The target is the basal-body rod modification protein FlgD from Kiloniellaceae.

Target sequence: MTIGSIANAASSNNSTTALNKLSNDLDSFLLILTTQLQNQDPLSPMDSSEFTNQLVQFANVEQAIQQSGYLENLVNLQKSNEVIGAVSYVGKTVEVDHNEFHKEADSGATLKYTLPEGARSATLLVMDDKNDVVSIVPVDAKTGEGSYEWDGKNASGDHFPSGAYSFQINAVDDNNNAIVEGVTYASSGKVTGVEYGDGKTILQMGSVQVDLSKVKAVTESSAQGS

Starting nanobody, numbered sequentially rather than by an antibody scheme: EVQLVESGGGLVQPGGSLRLSCAASGFTDSRYIMAWFRQAPGKEREGVSGIESLLGSRYYADSVKGRFTISSDNAKNTVYLQMNSLRPEDTAVYYCARDRGNQLKKNLEDDMDYWGKGTLVTVSS

Predicted complex (target, then binder):
Amino acid sequence: MTIGSIANAASSNNSTTALNKLSNDLDSFLLILTTQLQNQDPLSPMDSSEFTNQLVQFANVEQAIQQSGYLENLVNLQKSNEVIGAVSYVGKTVEVDHNEFHKEADSGATLKYTLPEGARSATLLVMDDKNDVVSIVPVDAKTGEGSYEWDGKNASGDHFPSGAYSFQINAVDDNNNAIVEGVTYASSGKVTGVEYGDGKTILQMGSVQVDLSKVKAVTESSAQGS
Amino acid sequence: EVQLVESGGGLVQPGGSLRLSCAASGFTDSRYIMAWFRQAPGKEREGVSGIESLLGSRYYADSVKGRFTISSDNAKNTVYLQMNSLRPEDTAVYYCARDRGNQLKKNLEDDMDYWGKGTLVTVSS
Repeated sequence: MTIGSIANAASSNNSTTALNKLSNDLDSFLLILTTQLQNQDPLSPMDSSEFTNQLVQFANVEQAIQQSGYLENLVNLQKSNEVIGAVSYVGKTVEVDHNEFHKEADSGATLKYTLPEGARSATLLVMDDKNDVVSIVPVDAKTGEGSYEWDGKNASGDHFPSGAYSFQINAVDDNNNAIVEGVTYASSGKVTGVEYGDGKTILQMGSVQVDLSKVKAVTESSAQGS
Repeated sequence: EVQLVESGGGLVQPGGSLRLSCAASGFTDSRYIMAWFRQAPGKEREGVSGIESLLGSRYYADSVKGRFTISSDNAKNTVYLQMNSLRPEDTAVYYCARDRGNQLKKNLEDDMDYWGKGTLVTVSS
């Protein structure tokens, strides 16, 4: 990727398309006007007020298109700056409002969540990338922030494979009804890359992709150099 | 060939009860959500109740809490909706739906992969 490639990819076609349409309309207007002048119809003299109004209207439209083009350029520059800033996250650990995380081969993960009022009991589930449950653990149903340290190991003490995992909280109230809103999730991981597409800046966190807007905190990597 | 078949609808007087059944066949997923939705004439379809297969967690819309009970019989691959204290506003076509997803949430309809044909419940004098 080059800086020129980013600028070209961020360019909007809306202003170019509008300018092309205006140019075609103006060329058509000038052709008609020239034809009328060459034929010199004395019974239909051109009204200078109507001509002047048409020119003012074209100028107003051109000015609006230029202003729109400047705004598009500003938005594109801001998006490019966002991507450049996000690249500085590469190698750093971020905390994201997201329930997916990347498990390293020899470690687990810290899984954070919040519970709304009314939870009588809560169960944390960890799932692999095939949505199969690999861990089921009761957690404290206390309202507010909670945390669980998942060791990443099966019953034999061996680590599950590295890769994408997810977690969720199944909480119930005093009537054993599921609490279906008010639960939030957060996880941490090392940023391994940045992508831009569909108007969004995406952080790569190992095998997981997270929208930049989900980042809560950024810290220096505290891993021992690996 | 996956299929959801509802049954148990009918005409009942206000205050009465009905039990709806949804038999699921052809599904191999071990984790799923089954839910009941309803659509009254001239209204948008709304979620009624749902049940999650792994832990049996259940969800009820506020309008039916305390009156409706969802349950499942995994051996028969069937989900039930027991509807008690029925009111005229419960009149609707009731649909069974199934999601290959994994979590009950407020807007279940957006995630449902499979739908039954529906069964009509009429609550009238």

Every structure and outcome here is a computed prediction, with no experimental confirmation.

Taken as a pair, Leu54Phe/Gly101Tyr appears to strongly disfavor predicted binding. In the starting design, Leu54 in CDR2 rests on the target's Leu125, and Gly101 in CDR3 grazes the target's Asn131. The variant cannot be placed reliably on the target. Either new ring might crowd the interface, but this trial cannot tell us which.

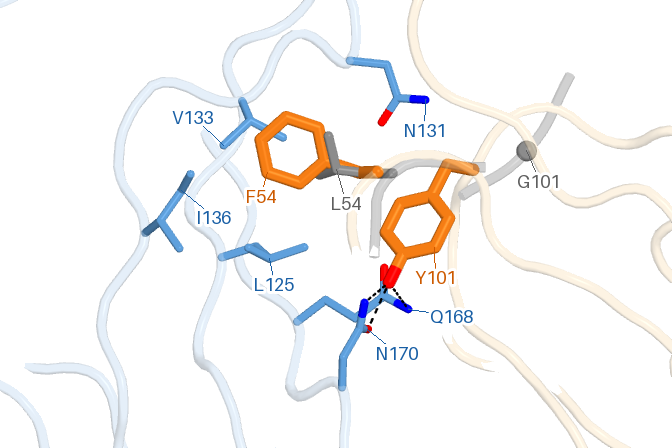
Leu54Phe/Gly101Tyr near the target's Leu125 and Asn131, with old side chains in gray, new ones in orange and target residues in blue. The close-ups each come from a single predicted structure, whose polar contacts are dashed; the text counts only contacts that most of the models share.

If I had to sum up the prediction for Leu55His/Lys105Tyr, it would be much worse. Leu55 in CDR2 lies against the target's strand residues Thr123 and Asn170, while Lys105 in CDR3 only brushes the target's Val180. No dependable binding arrangement emerges. Histidine's polar ring may be a poor substitute for leucine's branched hydrocarbon, though the tyrosine could also be responsible.

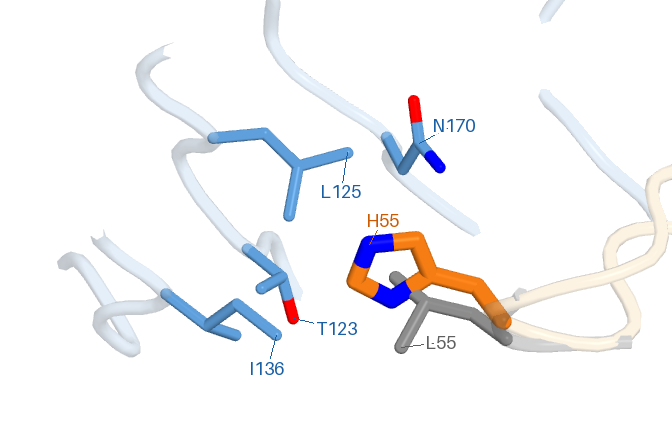
Leu55His laid onto the earlier design's pose, near the target's Thr123 and Asn170.

As modelled, Leu54Ile/Leu55Phe renders the binder less sticky toward the target. It replaces both CDR2 leucines, which cover the target's Leu125, Thr123 and Asn170, and leaves the binder's position uncertain. Both replacements are hydrophobic, which suggests that this patch is sensitive to shape as well as greasiness.

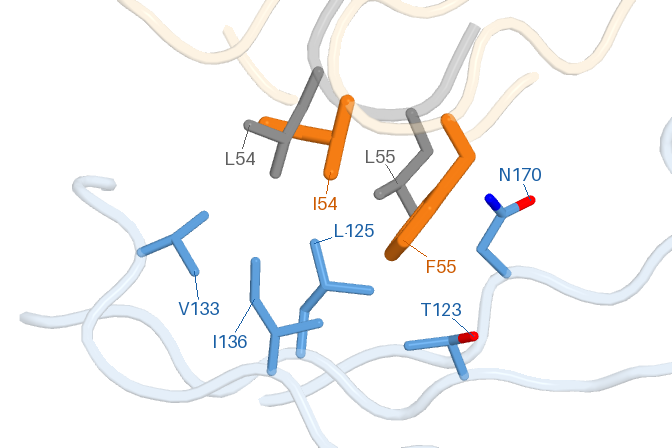
Leu54Ile/Leu55Phe with the target's Thr123, Leu125 and Asn170.

Taken together, the mutations Arg100Ser/Gly101Arg appear to weaken predicted binding sharply. Both original CDR3 residues make only glancing contact with the target's Asn131, and the variant has no trustworthy pose, so contacts explain little. Glycine permits backbone conformations that other residues resist, and replacing it might distort the loop.

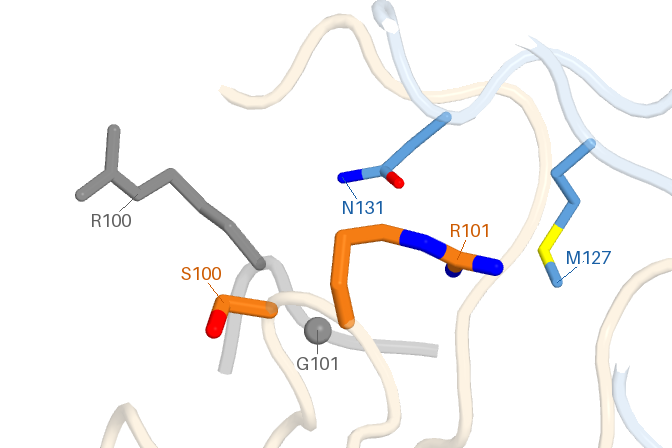
Arg100Ser/Gly101Arg with the target's Met127 and Asn131.

My short summary of Leu54Phe/Leu55Phe is that it is predicted to be far worse. The leucines' packing on the target's Leu125, Thr123 and Asn170 gives way to an unresolved placement. Rigid aromatic rings may fit poorly where these smaller, branched side chains sit.

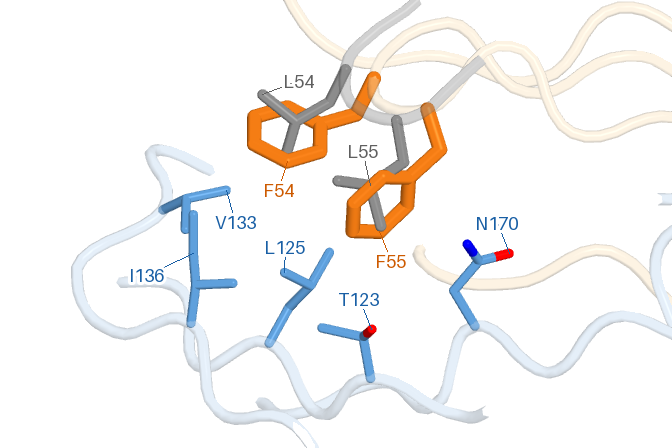
Leu54Phe/Leu55Phe with the target's Thr123, Leu125 and Asn170.

In the prediction, Gln103Asn makes the binder much less sticky. Gln103 in CDR3 leans on the target's Gln168 and hydrogen-bonds to its Tyr185 and the backbone of its Ile169. With asparagine, the binder finds no convincing pose. The amide is retained on a side chain one carbon shorter, so lost reach is a plausible cause.

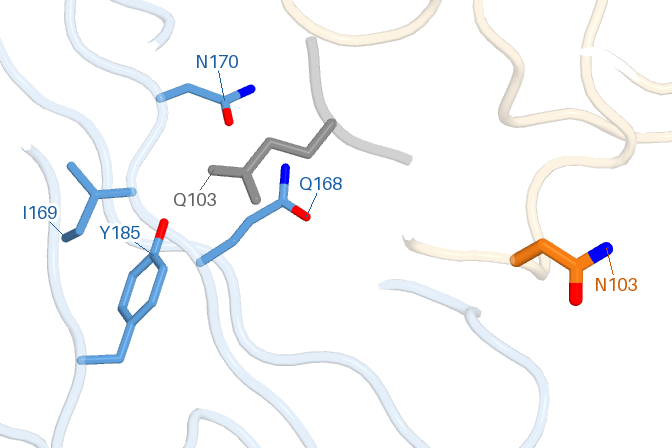
Gln103Asn laid onto the earlier design's pose, near the target's Gln168, Ile169 and Tyr185.

Taken as a unit, Asn102Lys/Leu104Ser appears to favor predicted binding, and it replaces the start as the best design so far. Previously, the backbone of Asn102 hydrogen-bonds to the target's Gln168, and Leu104 sits on the target's Ala178. The new CDR3 residues touch the target only lightly, Lys102 at Asn99 and Glu100, and Ser104 at Asn99, Val183 and Tyr185.

The binder also shifts. In CDR1, Ser30 gains a hydrogen bond to the target's Asp132, and Arg31 gains bonds to its Asn131 and Gln168. Meanwhile, Leu54 leaves the target's Leu125, and Gln103 loses its earlier hydrogen bonds. The benefit probably comes from this repositioning, and neither mutation can be credited alone.

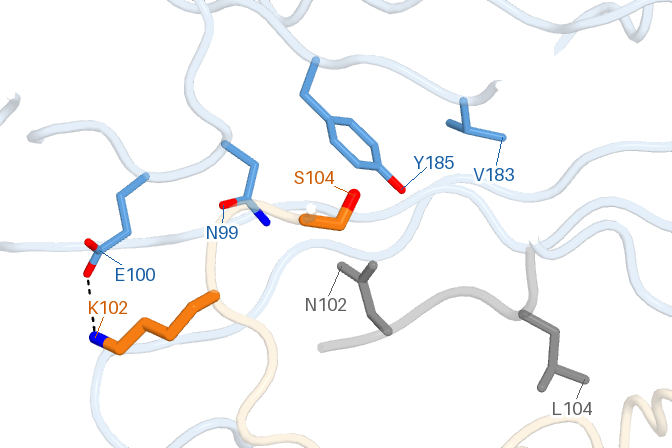
Asn102Lys/Leu104Ser with the old binder laid onto the new pose, near the target's Asn99, Glu100, Val183 and Tyr185.

If I had to sum up Leu55Tyr/Asn107Trp, I would call its prediction much worse than that of the best design so far. Going in, Leu55 still meets the target's Thr123 and Asn170, and Asn107 in CDR3 lies against the target's Glu181. The variant's placement is unreliable. A ring at binder position 55 again accompanies a loss, although the bulky tryptophan is also a suspect.

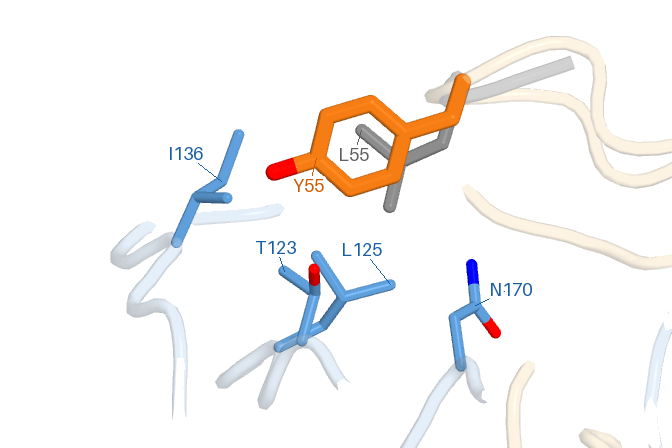
Leu55Tyr laid onto the earlier design's pose, near the target's Thr123 and Asn170.

As computed, Lys102Ile leaves the binder about as sticky as before. Lysine skims the target's Asn99 and Glu100, whereas isoleucine settles against that glutamate. A positive charge therefore seems dispensable here, despite the acidic neighbor. Lys102 stays.

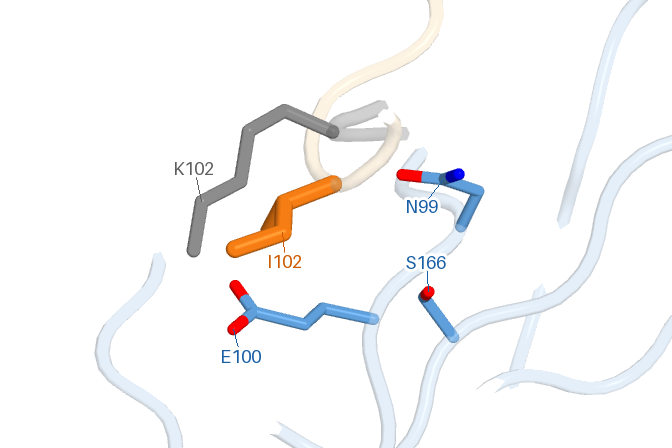
Lys102Ile with the target's Asn99, Glu100 and Ser166.

Taken on its own, Tyr59Trp appears to disfavor predicted binding greatly. Tyr59 in CDR2 rests on the target's Val180, but tryptophan meets the target's Val133, Val134 and Ile136 in a shifted pose. Arg31 loses its packing on the target's Val133, and Leu55 comes off the target's Thr123. The larger ring may not fit the original site, and its new contacts do not seem to compensate.

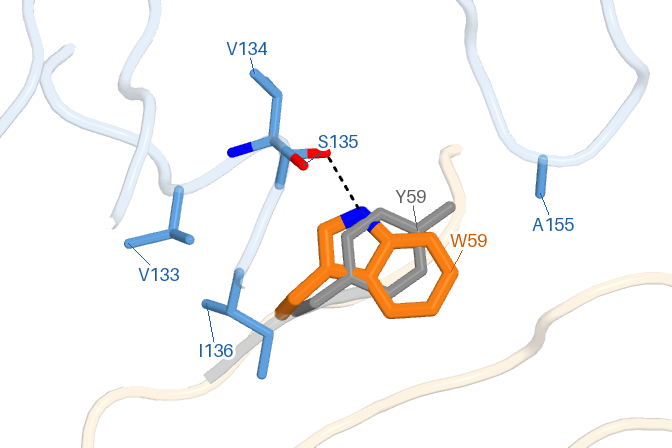
Tyr59Trp with the old binder laid onto the new pose, near the target's Val133, Val134 and Ile136.

In a word, the prediction for Leu108Phe is better, and the mutation joins the best design so far. Leu108 in CDR3 contacts the target's Val180 through packing and a backbone-to-backbone hydrogen bond. Phe108 keeps the packing, while its backbone bonds to the target's Glu181 instead. The broad ring may cover the nonpolar valine more effectively.

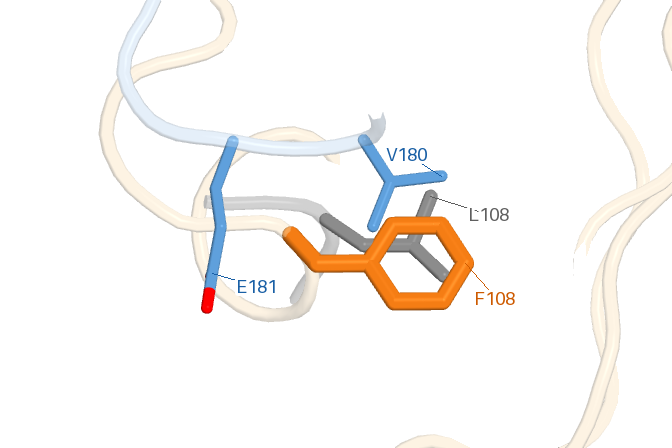
Leu108Phe with the target's Val180 and Glu181.

As modelled, Asp29Gly/Glu52Gln renders the binder stickier, and both mutations are carried forward. Asp29 in CDR1 presses on the target's Asn131, whereas glycine only skirts the target's Lys130, Asn131 and Asp132. Position 52 in CDR2 stays in faint contact with the target's Leu125 and Asn170. Ser30 and Arg31 now form backbone-to-backbone hydrogen bonds with the target's Asn131, which Arg31's side chain also bonds to, while Leu54 loses its packing on the target's Ile136.

Glycine may let CDR1 align with this target loop, and shedding negative charge may suit an acidic surface. The trial does not separate the two mutations.

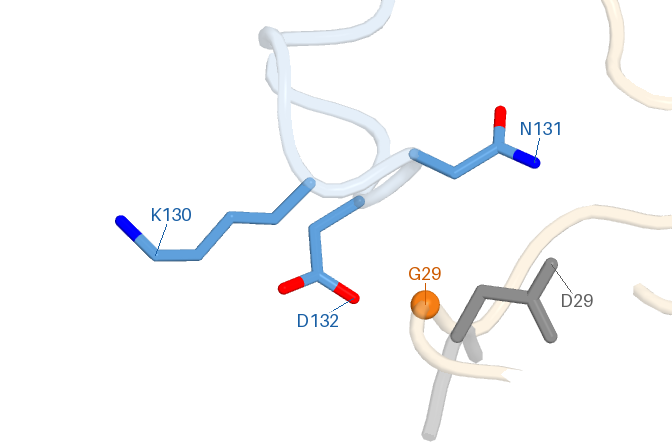
Asp29Gly with the target's Lys130, Asn131 and Asp132.

Taken as a pair, Arg58His/Lys102Phe appears to disfavor predicted binding. His58 in CDR2 preserves arginine's backbone bond to the target's Ala178. Lys102 by now lies against the target's Glu100, and phenylalanine extends that packing to the target's Asp128, Asp129, Tyr165 and Ser166. The backbones of Phe102 and Ser104 gain bonds to the target's Asn99, but Gly101 loses its own. Arg31 also gives up a hydrogen bond to the target's Asn131 and packing on its Gln168. Those losses, or a nonpolar ring among carboxylates, may outweigh the added contact, and His58 could contribute too.

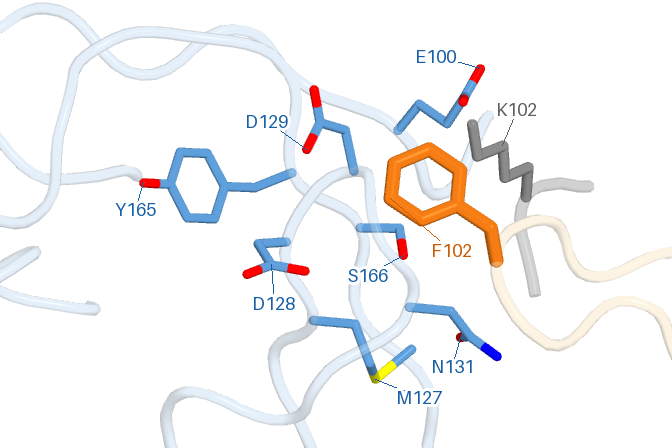
Lys102Phe with the target's Glu100, Asp128, Asp129, Tyr165 and Ser166.

If I had to sum up Ser30Tyr/Asn107Tyr, the computed verdict would be far worse. Ser30 bonds through its backbone to the target's Asn131 and Asp132, while Asn107 now just reaches the target's Val180 and Glu181. The variant yields no credible pose. A large side chain could keep the CDR1 backbone from approaching closely, but either tyrosine might be responsible.

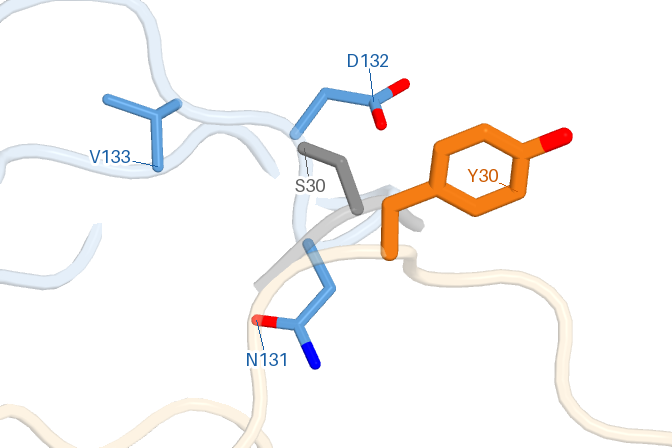
Ser30Tyr laid onto the earlier design's pose, near the target's Asn131, Asp132 and Val133.

The best design overall carries Asp29Gly/Glu52Gln/Asn102Lys/Leu104Ser/Leu108Phe. Its predicted interface is confident and far better than that of the start.

Final sequence: EVQLVESGGGLVQPGGSLRLSCAASGFTGSRYIMAWFRQAPGKEREGVSGIQSLLGSRYYADSVKGRFTISSDNAKNTVYLQMNSLRPEDTAVYYCARDRGKQSKKNFEDDMDYWGKGTLVTVSS

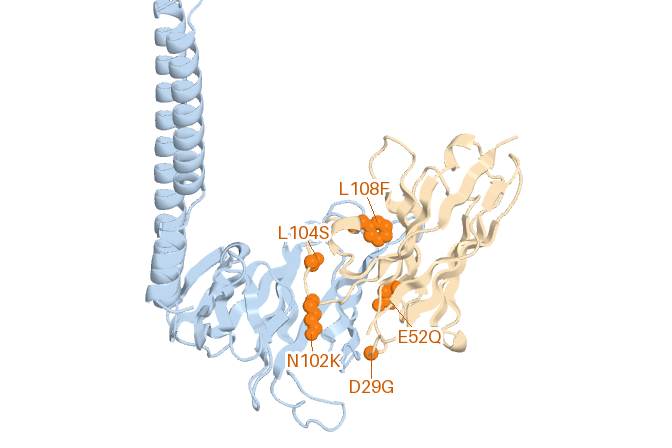
The whole final complex, with the target in pale blue, the binder in pale orange and side chains that differ from the start as orange spheres.

Against this target, the predictions favor backbone hydrogen bonds to its loops, supported by well-fitted packing. In CDR1, small residues at 29 and 30 seem to suit the approach to the target's Asn131 and Asp132. Arg31 supplies length and hydrogen-bond donors, reaching the target's Met127, Asn131, Val133 and Gln168. In CDR2, the favored design keeps Leu54 on the target's Val133, Leu55 on its Thr123 and Asn170, and Tyr59 on its Ala178 and Val180, with neutral glutamine at 52. Ser57 and the backbones of Arg58 and framework Tyr60 bond to the target's Asn170, Ala178 and Asn177, respectively.

In CDR3, the predictions favor aromatic Phe108 against the target's Val180 and Glu181, and small Ser104 on its Tyr185, paired with lysine or isoleucine at 102. The binder's Asp99 bonds to the target's Gln168, the backbones of Gly101 and Gln103 to the target's Asn99, and the backbone of Lys106 to the target's Gly182.

The predictions argue against tryptophan at binder position 59 and, at least in the starting pose, against shortening Gln103. Rings at 30, 54, 55, 102 or 107 and bulky replacements for Gly101 also look unfavorable, though that evidence comes only from paired mutations.